# A nanobody against a DUF3892 domain

The surface covered by this nanobody comprised a few strands and a neighbouring C-terminal loop of a DUF3892 domain-containing protein from Cytophagales.

Target sequence: MARRQVKCTTKDSMKEVTHVGGQDNYGIRFYESEPDAIHHIENGIHTYFTYADGHQAEVNVVIINGRKHLRTSSDGTTRNNLSKLPDC

Starting nanobody: QVQLQESGGGLVQPGGSLRLSCAASGSTSGINDGGWYRQAPGKQRELVAAIYPSGWTDYADSVKGRFTISRDNAKNTVYLQMNSLKPEDTAVYYCTAFNRALNKEYWGQGTQVTVSS

Folding the sequences together gives this model.
């Protein structure tokens, strides 16, 4: 099990996240599809977070319009929104 | 198979500069991401710099503003320009290449960088 910082994303033409990338607490790089990251979260294989402006946010699985997505936990701002991360 | 060959390491005085090169050969068509790691004696290996297909670069805080990663895709070569070198930059530097489709990271053998008066 690793704790993975999501540092960048790949997005489709509709600006929806399709992949997440970054590095884990052991310094190992990762790049994986949203479905794979969802699988890792739901099965307790890895945990994921974002970090921006001194704030860390957990990445969770949510259901929007019947589909599973990755979203950061809300603090009332968009600072840790996955869509705000640079493209990988 | 991908082989990575580092060059450009050596001994340099504090405040000096070095440019590391990492040439990739073999089955390079699937290589997406480039990077440099370093390991000092008794320390864990750390990511120094990464470069992604989007052109985005990421750096360790300790090297920001001093090191620059770049890539020449025509030569299958990744570079690390290291300026304003400090004794704490002394380490073995490893280049890496990542194939996203195979989820596989390749590593060079390492090149020694020593910053000392």
């Amino acid at each position: 099990m690793a704790r993975r910082q999501v540092k960048c994303t790949t997005k489709d033409s509709m600006k929806e996240v399709t992949h997440v990338g970054g590095q884990d607490n052991y310094g190992i790089r990762f790049y994986e599809s949203e479905p794979d990251a969802i699988h890792h979260i739901e099965n307790g294989i890895h945990t994921y977070f974002t970090y921006a402006d001194g704030h860390q946010a957990e990445v969770n699985v949510v259901i929007i319009n019947g589909r599973k997505h990755l979203r950061t936990s809300s603090d009332g701002t968009t600072r840790n929104n996955l869509s705000k991360l640079p493209d990988c | 198979q991908v082989q990575l060959q580092e060059s450009g390491g050596g001994l340099v005085q504090p405040g000096g500069s070095l440019r590391l090169s990492c040439a990739a050969s073999g089955s390079t068509s699937g290589i997406n991401d480039g990077g440099w790691y370093r390991q000092a004696p008794g320390k864990q290996r750390e990511l120094v710099a990464a470069i992604y297909p989007s052109g985005w670069t990421d750096y360790a805080d300790s090297v920001k503003g001093r090191f620059t990663i770049s890539r020449d895709n025509a030569k299958n070569t990744v570079y690390l320009q290291m300026n304003s070198l400090k004794p704490e930059d002394t380490a073995v530097y490893y280049c890496t290449a990542f194939n996203r489709a195979l989820n596989k990271e390749y590593w060079g053998q390492g090149t020694q960088v020593t910053v000392s008066s």

Residues are numbered sequentially along each chain, without an antibody numbering scheme. All structures and effects on binding were computed, and none was measured.

At the start, the binder's CDR2 lay against the target's Lys7, Cys8 and Pro86 to Cys88. Its framework met the target's Gln23 and Gly27, while CDR1 and CDR3 together engaged the target's Arg29 and Tyr31. Replacements always refer to the binder.

## 1. p.Gly34Phe + p.Tyr52Leu + p.Phe98Leu + p.Arg100Leu

With these replacements, the target was predicted to find the nanobody a far looser partner. Originally, Gly34 hydrogen-bonded through its backbone to the target's Arg29, Tyr52 rested on the target's Cys88, and Arg100 on its Tyr31, with Phe98 nearby. No reliable complex emerged, so no single replacement could be blamed.

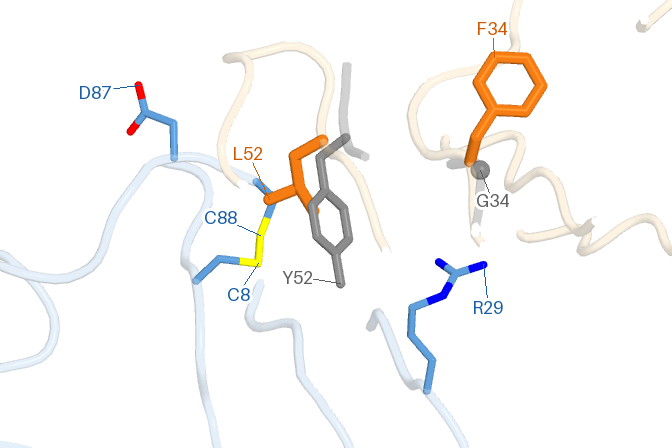
Close-up of p.Tyr52Leu and p.Gly34Phe, with old side chains gray, new ones orange, and the target's Cys8, Arg29, Asp87 and Cys88 blue. Each close-up shows one of several predicted models, with close polar atoms joined by dashes; only those that persist from model to model count as bonds in the text.

## 2. p.Tyr52Ser

Given p.Tyr52Ser, the starting binder was expected to bind worse. The CDR2 tyrosine had packed against the target's Cys88, whereas serine only grazed Asp87 and Cys88. The binder's Ser54 also stopped packing on the target's Asp87. A small side chain probably left this patch underfilled.

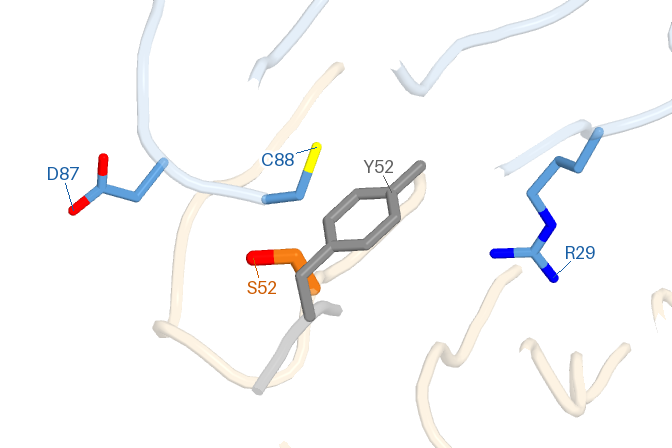
Position 52 with p.Tyr52Ser, beside the target's Arg29, Asp87 and Cys88.

## 3. p.Gly34Ala + p.Ser54Glu + p.Asp58Tyr + p.Thr96Asp

According to the prediction, this set made the starting binder far worse at holding the target, and its placement became uncertain. Gly34 and Thr96 had hydrogen-bonded to the target's Arg29, and Ser54 to the backbone of its Asp87 and Cys88. Glutamate might have been repelled by that acidic end, while tyrosine could not preserve Asp58's salt bridge to the target's Lys7.

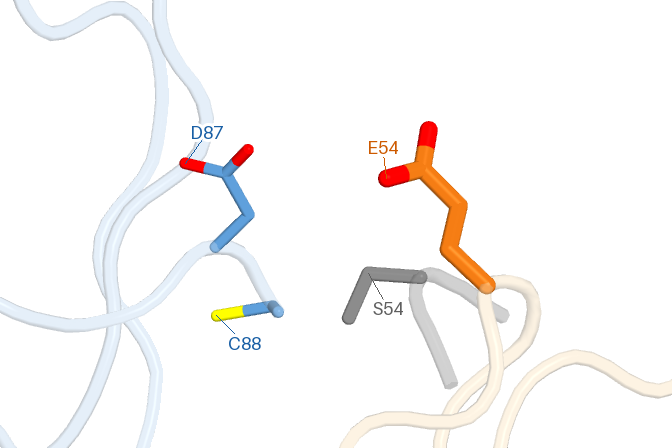
The p.Ser54Glu replacement laid onto the earlier pose, near the target's Asp87 and Cys88.

## 4. p.Gly35Arg + p.Phe98Pro

This pair rendered the starting binder far less potent in the model, with no dependable pose. Gly35 in CDR1 and Phe98 in CDR3 had both sat at the edge of the target's Arg29. A second arginine there might have caused repulsion, and proline might have distorted CDR3.

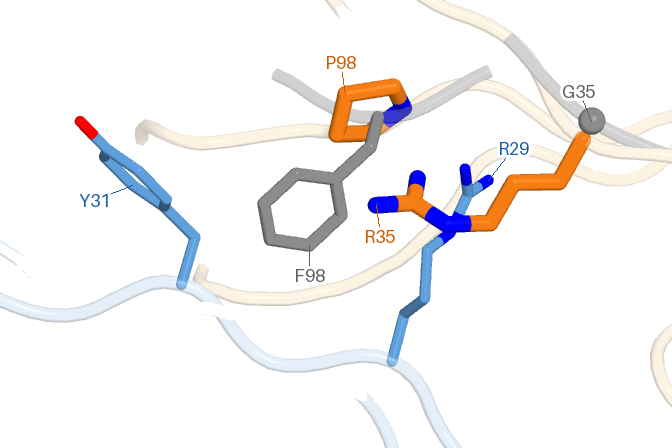
The p.Phe98Pro and p.Gly35Arg replacements on the earlier pose, with the target's Arg29 and Tyr31.

## 5. p.Gly30Ser + p.Gly34Phe + p.Pro53Arg + p.Trp56Tyr

Per the model, these replacements greatly boosted affinity, giving the best design so far. Their own contacts hardly changed. Position 30 stayed clear of the target, Phe34 kept the backbone bond to the target's Arg29, Arg53 merely brushed its Cys88, and Tyr56 covered its Lys7, Cys8 and Pro86 as tryptophan had.

The gains lay elsewhere: the binder's Tyr52 reached the target's Cys8, while Arg100 and Asn103 bonded to the target backbone at Cys88 and Tyr31, respectively. The loops may have settled better, though no replacement could claim the credit. Phe34, also present in design 1, was evidently tolerated here.

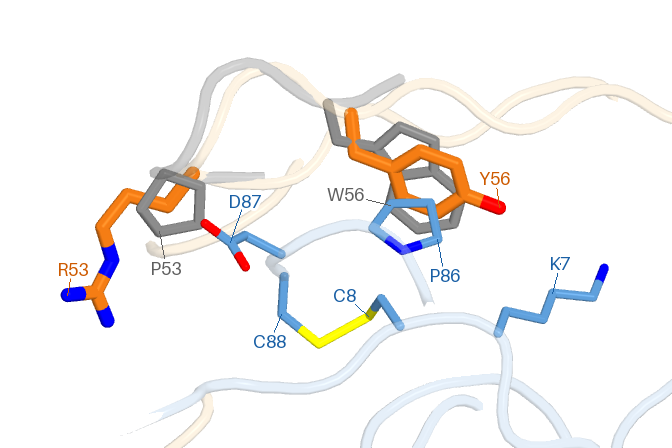
Close-up of p.Trp56Tyr and p.Pro53Arg with the target's Lys7, Cys8, Pro86, Asp87 and Cys88.

## 6. p.Ala101Arg

With p.Ala101Arg engineered into design 5, the target was predicted to find an essentially unchanged partner. Neither side chain at this CDR3 position made lasting contact, so the added charge apparently had nothing to engage. Alanine stayed.

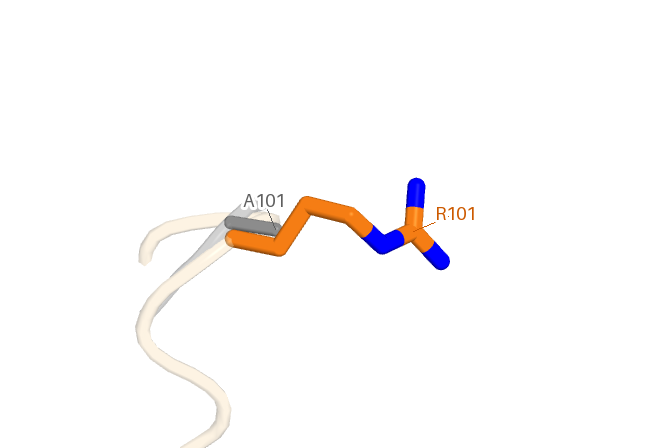
The p.Ala101Arg site, with no target residue close enough to draw.

## 7. p.Tyr52Thr

Given p.Tyr52Thr, design 5 was expected to bind far worse. Tyrosine had spanned the target's Cys8 and Cys88, but threonine reached only Cys88. The binder's Glu105 also lost its packing against the target's Arg29. Like serine, threonine kept a hydroxyl, suggesting that the ring's breadth was what mattered.

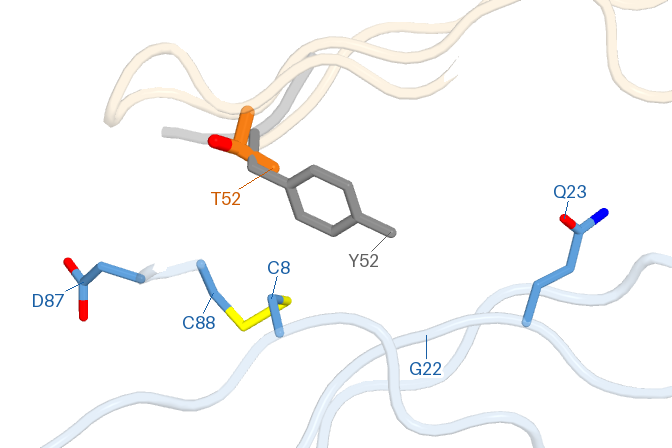
The p.Tyr52Thr replacement among the target's Cys8, Gly22, Gln23, Asp87 and Cys88.

## 8. p.Glu105Asp

According to the prediction, p.Glu105Asp left design 5 about as good at holding the target. The shorter CDR3 acid gave up packing against the target's Arg29 but retained the salt bridge, so charge seemed more important than length. Glutamate was kept.

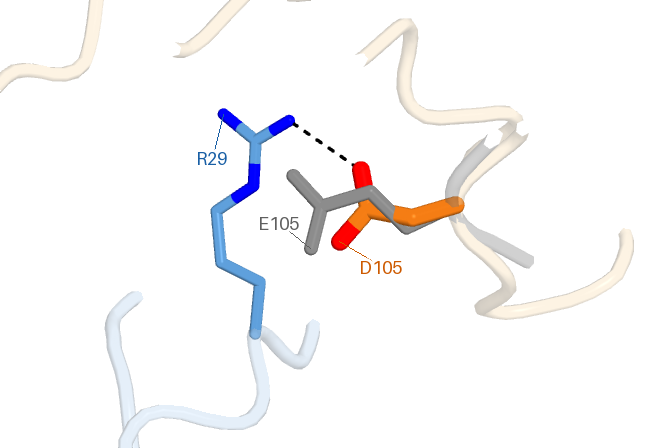
Close-up of p.Glu105Asp and the target's Arg29.

## 9. p.Ala97Lys

Relative to design 5, p.Ala97Lys made the binder more potent in the model, and it was carried forward. Alanine, at the base of CDR3, had made no steady contact, and lysine only skimmed the target's Arg29. Packing on that arginine was gained by framework Leu47 and lost by Glu105. These contacts did not clearly explain the improvement.

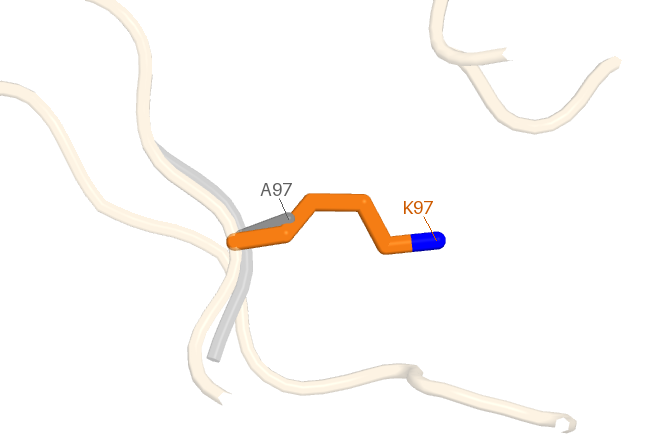
The p.Ala97Lys site, with no target residue within drawing range.

## 10. p.Phe98Tyr

Per the model, p.Phe98Tyr lowered affinity relative to design 9. Phenylalanine had lain across the target's Arg29, Phe30 and Tyr31, whereas tyrosine packed on Tyr31 alone. Framework contacts shifted, Arg100 stopped packing on the target's Cys88, and Asn103 lost its backbone partner. The extra hydroxyl may have fitted poorly, nudging the binder aside.

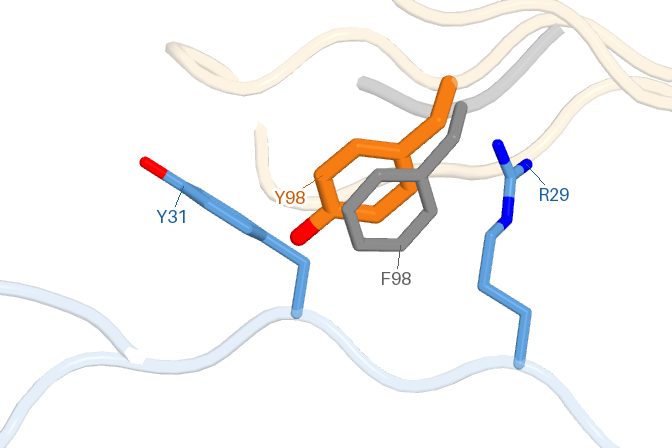
The p.Phe98Tyr replacement near the target's Arg29 and Tyr31, with the old binder laid onto the new pose.

## 11. p.Lys104Tyr

With p.Lys104Tyr added to design 9, the target was predicted to find a far looser partner. The CDR3 lysine had made no persistent contact, yet the variant could not be placed with confidence. Lost contacts offered no explanation, although an effect on loop shape was possible.

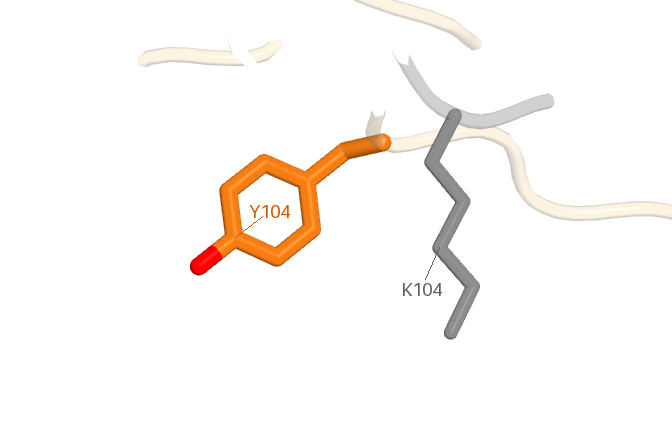
The p.Lys104Tyr replacement on the earlier pose, with no target residue near enough to show.

## 12. p.Asn103Gln

Given p.Asn103Gln, design 9 was expected to bind much as before. The longer amide preserved the hydrogen bond to the backbone of the target's Tyr31 and also packed against that residue, while the binder's Phe98 ceased to. This looked like an even trade, and it was not adopted.

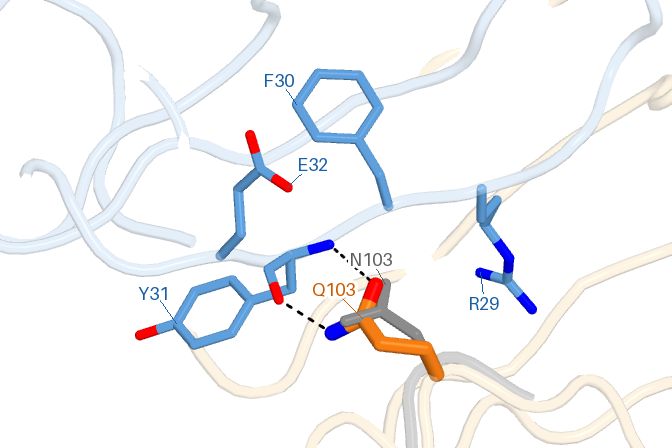
Close-up of p.Asn103Gln beside the target's Arg29, Phe30, Tyr31 and Glu32.

## 13. p.Gly35Tyr + p.Thr96Asp + p.Phe98His + p.Glu105Tyr

According to the prediction, this combination made design 9 far worse at holding the target. Around the target's Arg29, Tyr35 added packing, Asp96 turned a hydrogen bond into a salt bridge, and Tyr105 traded a salt bridge for a hydrogen bond and packing. However, His98 abandoned phenylalanine's broad coverage and scarcely reached the target's Tyr31. Extra contacts to the arginine apparently could not offset the losses.

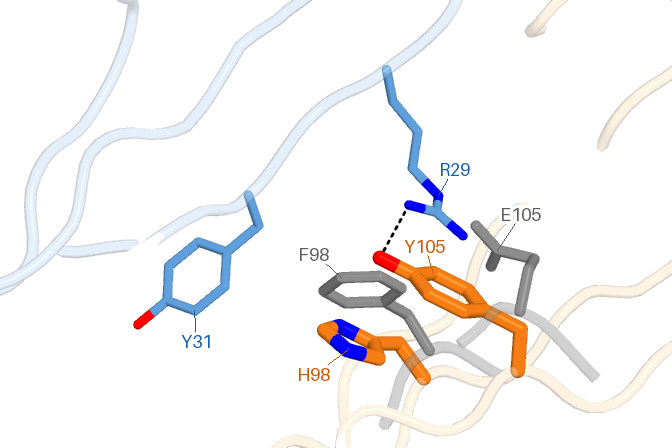
The p.Phe98His and p.Glu105Tyr replacements with the target's Arg29 and Tyr31, the old binder laid onto the new pose.

## 14. p.Arg53Lys

In the model, p.Arg53Lys left the binder about as potent as design 9. Both basic side chains only brushed the target's Cys88, consistent with a peripheral role in CDR2. Arginine remained.

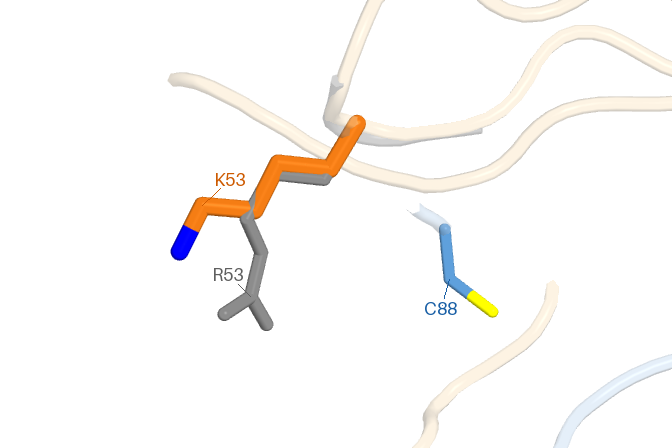
Close-up of p.Arg53Lys and the target's Cys88.

## 15. p.Ala50Gln + p.Ser54Leu

Per the model, this pair sharply lowered affinity relative to design 9. Gln50 gained packing and a hydrogen bond with the target's Arg29, which alanine had hardly reached. Leu54, however, lost serine's packing and hydrogen bonds at the target's Asp87 and Cys88. Losing that small polar anchor was a plausible cause, though it was not tested alone.

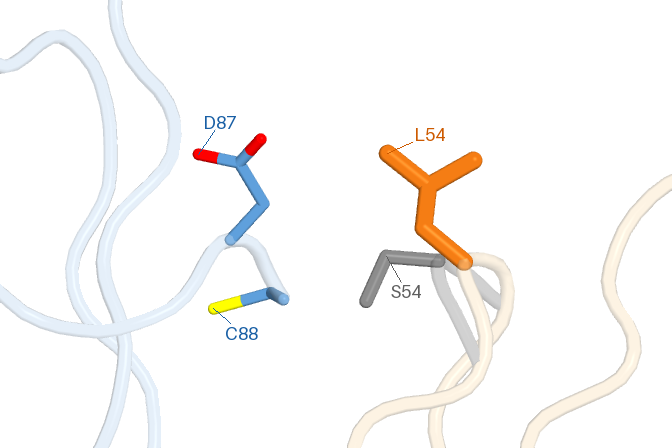
The p.Ser54Leu replacement facing the target's Asp87 and Cys88.

## 16. p.Asn103Val + p.Lys104Tyr

With both replacements in design 9, the target was predicted to find a tighter partner, and both were kept. Neither new residue made steady contact, and Asn103's bond to the target's Tyr31 disappeared. Instead, the interface shifted. The binder's Tyr37 moved its hydrogen bond from the target's Gly27 backbone to that of Arg29, Leu47 bonded to the target's Gly27, and Tyr52 packed on its Arg29. Phe34 and Ser54 each lost a backbone bond.

Because Tyr104 alone had fared badly in design 11, Val103 reversed the outcome in this context, perhaps by reshaping CDR3. Valine alone was untested.

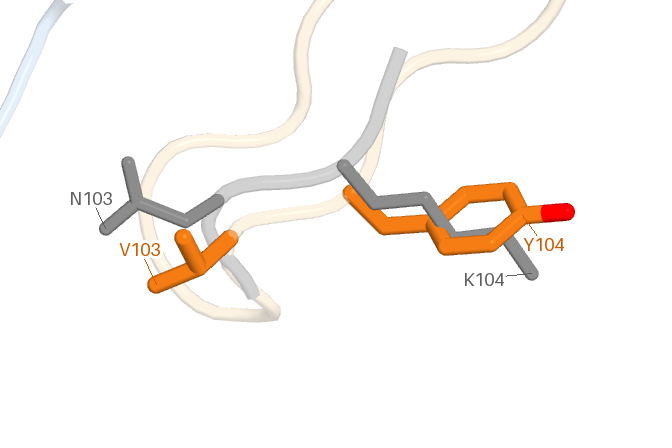
The p.Asn103Val and p.Lys104Tyr sites, with the old binder laid onto the new pose and no target residue close enough to draw.

## What the target wants from a binder

Design 16 was the best overall, with a confidently modelled interface and far better predicted binding than the start. It carried p.Gly30Ser + p.Gly34Phe + p.Pro53Arg + p.Trp56Tyr + p.Ala97Lys + p.Asn103Val + p.Lys104Tyr.

Final nanobody: QVQLQESGGGLVQPGGSLRLSCAASGSTSSINDFGWYRQAPGKQRELVAAIYRSGYTDYADSVKGRFTISRDNAKNTVYLQMNSLKPEDTAVYYCTKFNRALVYEYWGQGTQVTVSS

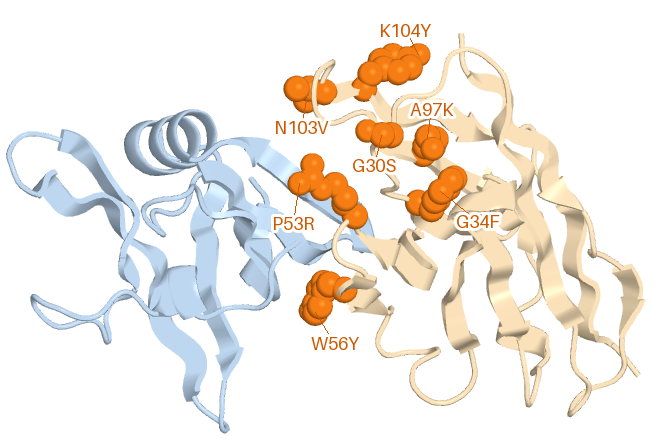
The whole final complex, with the target pale blue, the binder pale orange, and side chains that differ from the start as orange spheres.

The predictions favored aromatic rings at binder positions 52 and 56, over the target's Cys8 and C-terminal loop, and an unsubstituted phenyl ring at 98, against its Arg29 and Tyr31. They favored designs retaining Ser54 beside the target's Asp87, and acids at 58 and 105 paired with its Lys7 and Arg29. The binder's Tyr37, Leu47 and Arg100 supplied further packing and hydrogen bonds.

The predictions disfavored small side chains at 52 and more polar rings at 98. Larger residues at 35 or 54 also fared poorly, though only combinations tested them. Finally, they favored Lys97 and the Val103–Tyr104 pair despite little direct contact, while Tyr104 beside the original Asn103 was a pairing to avoid.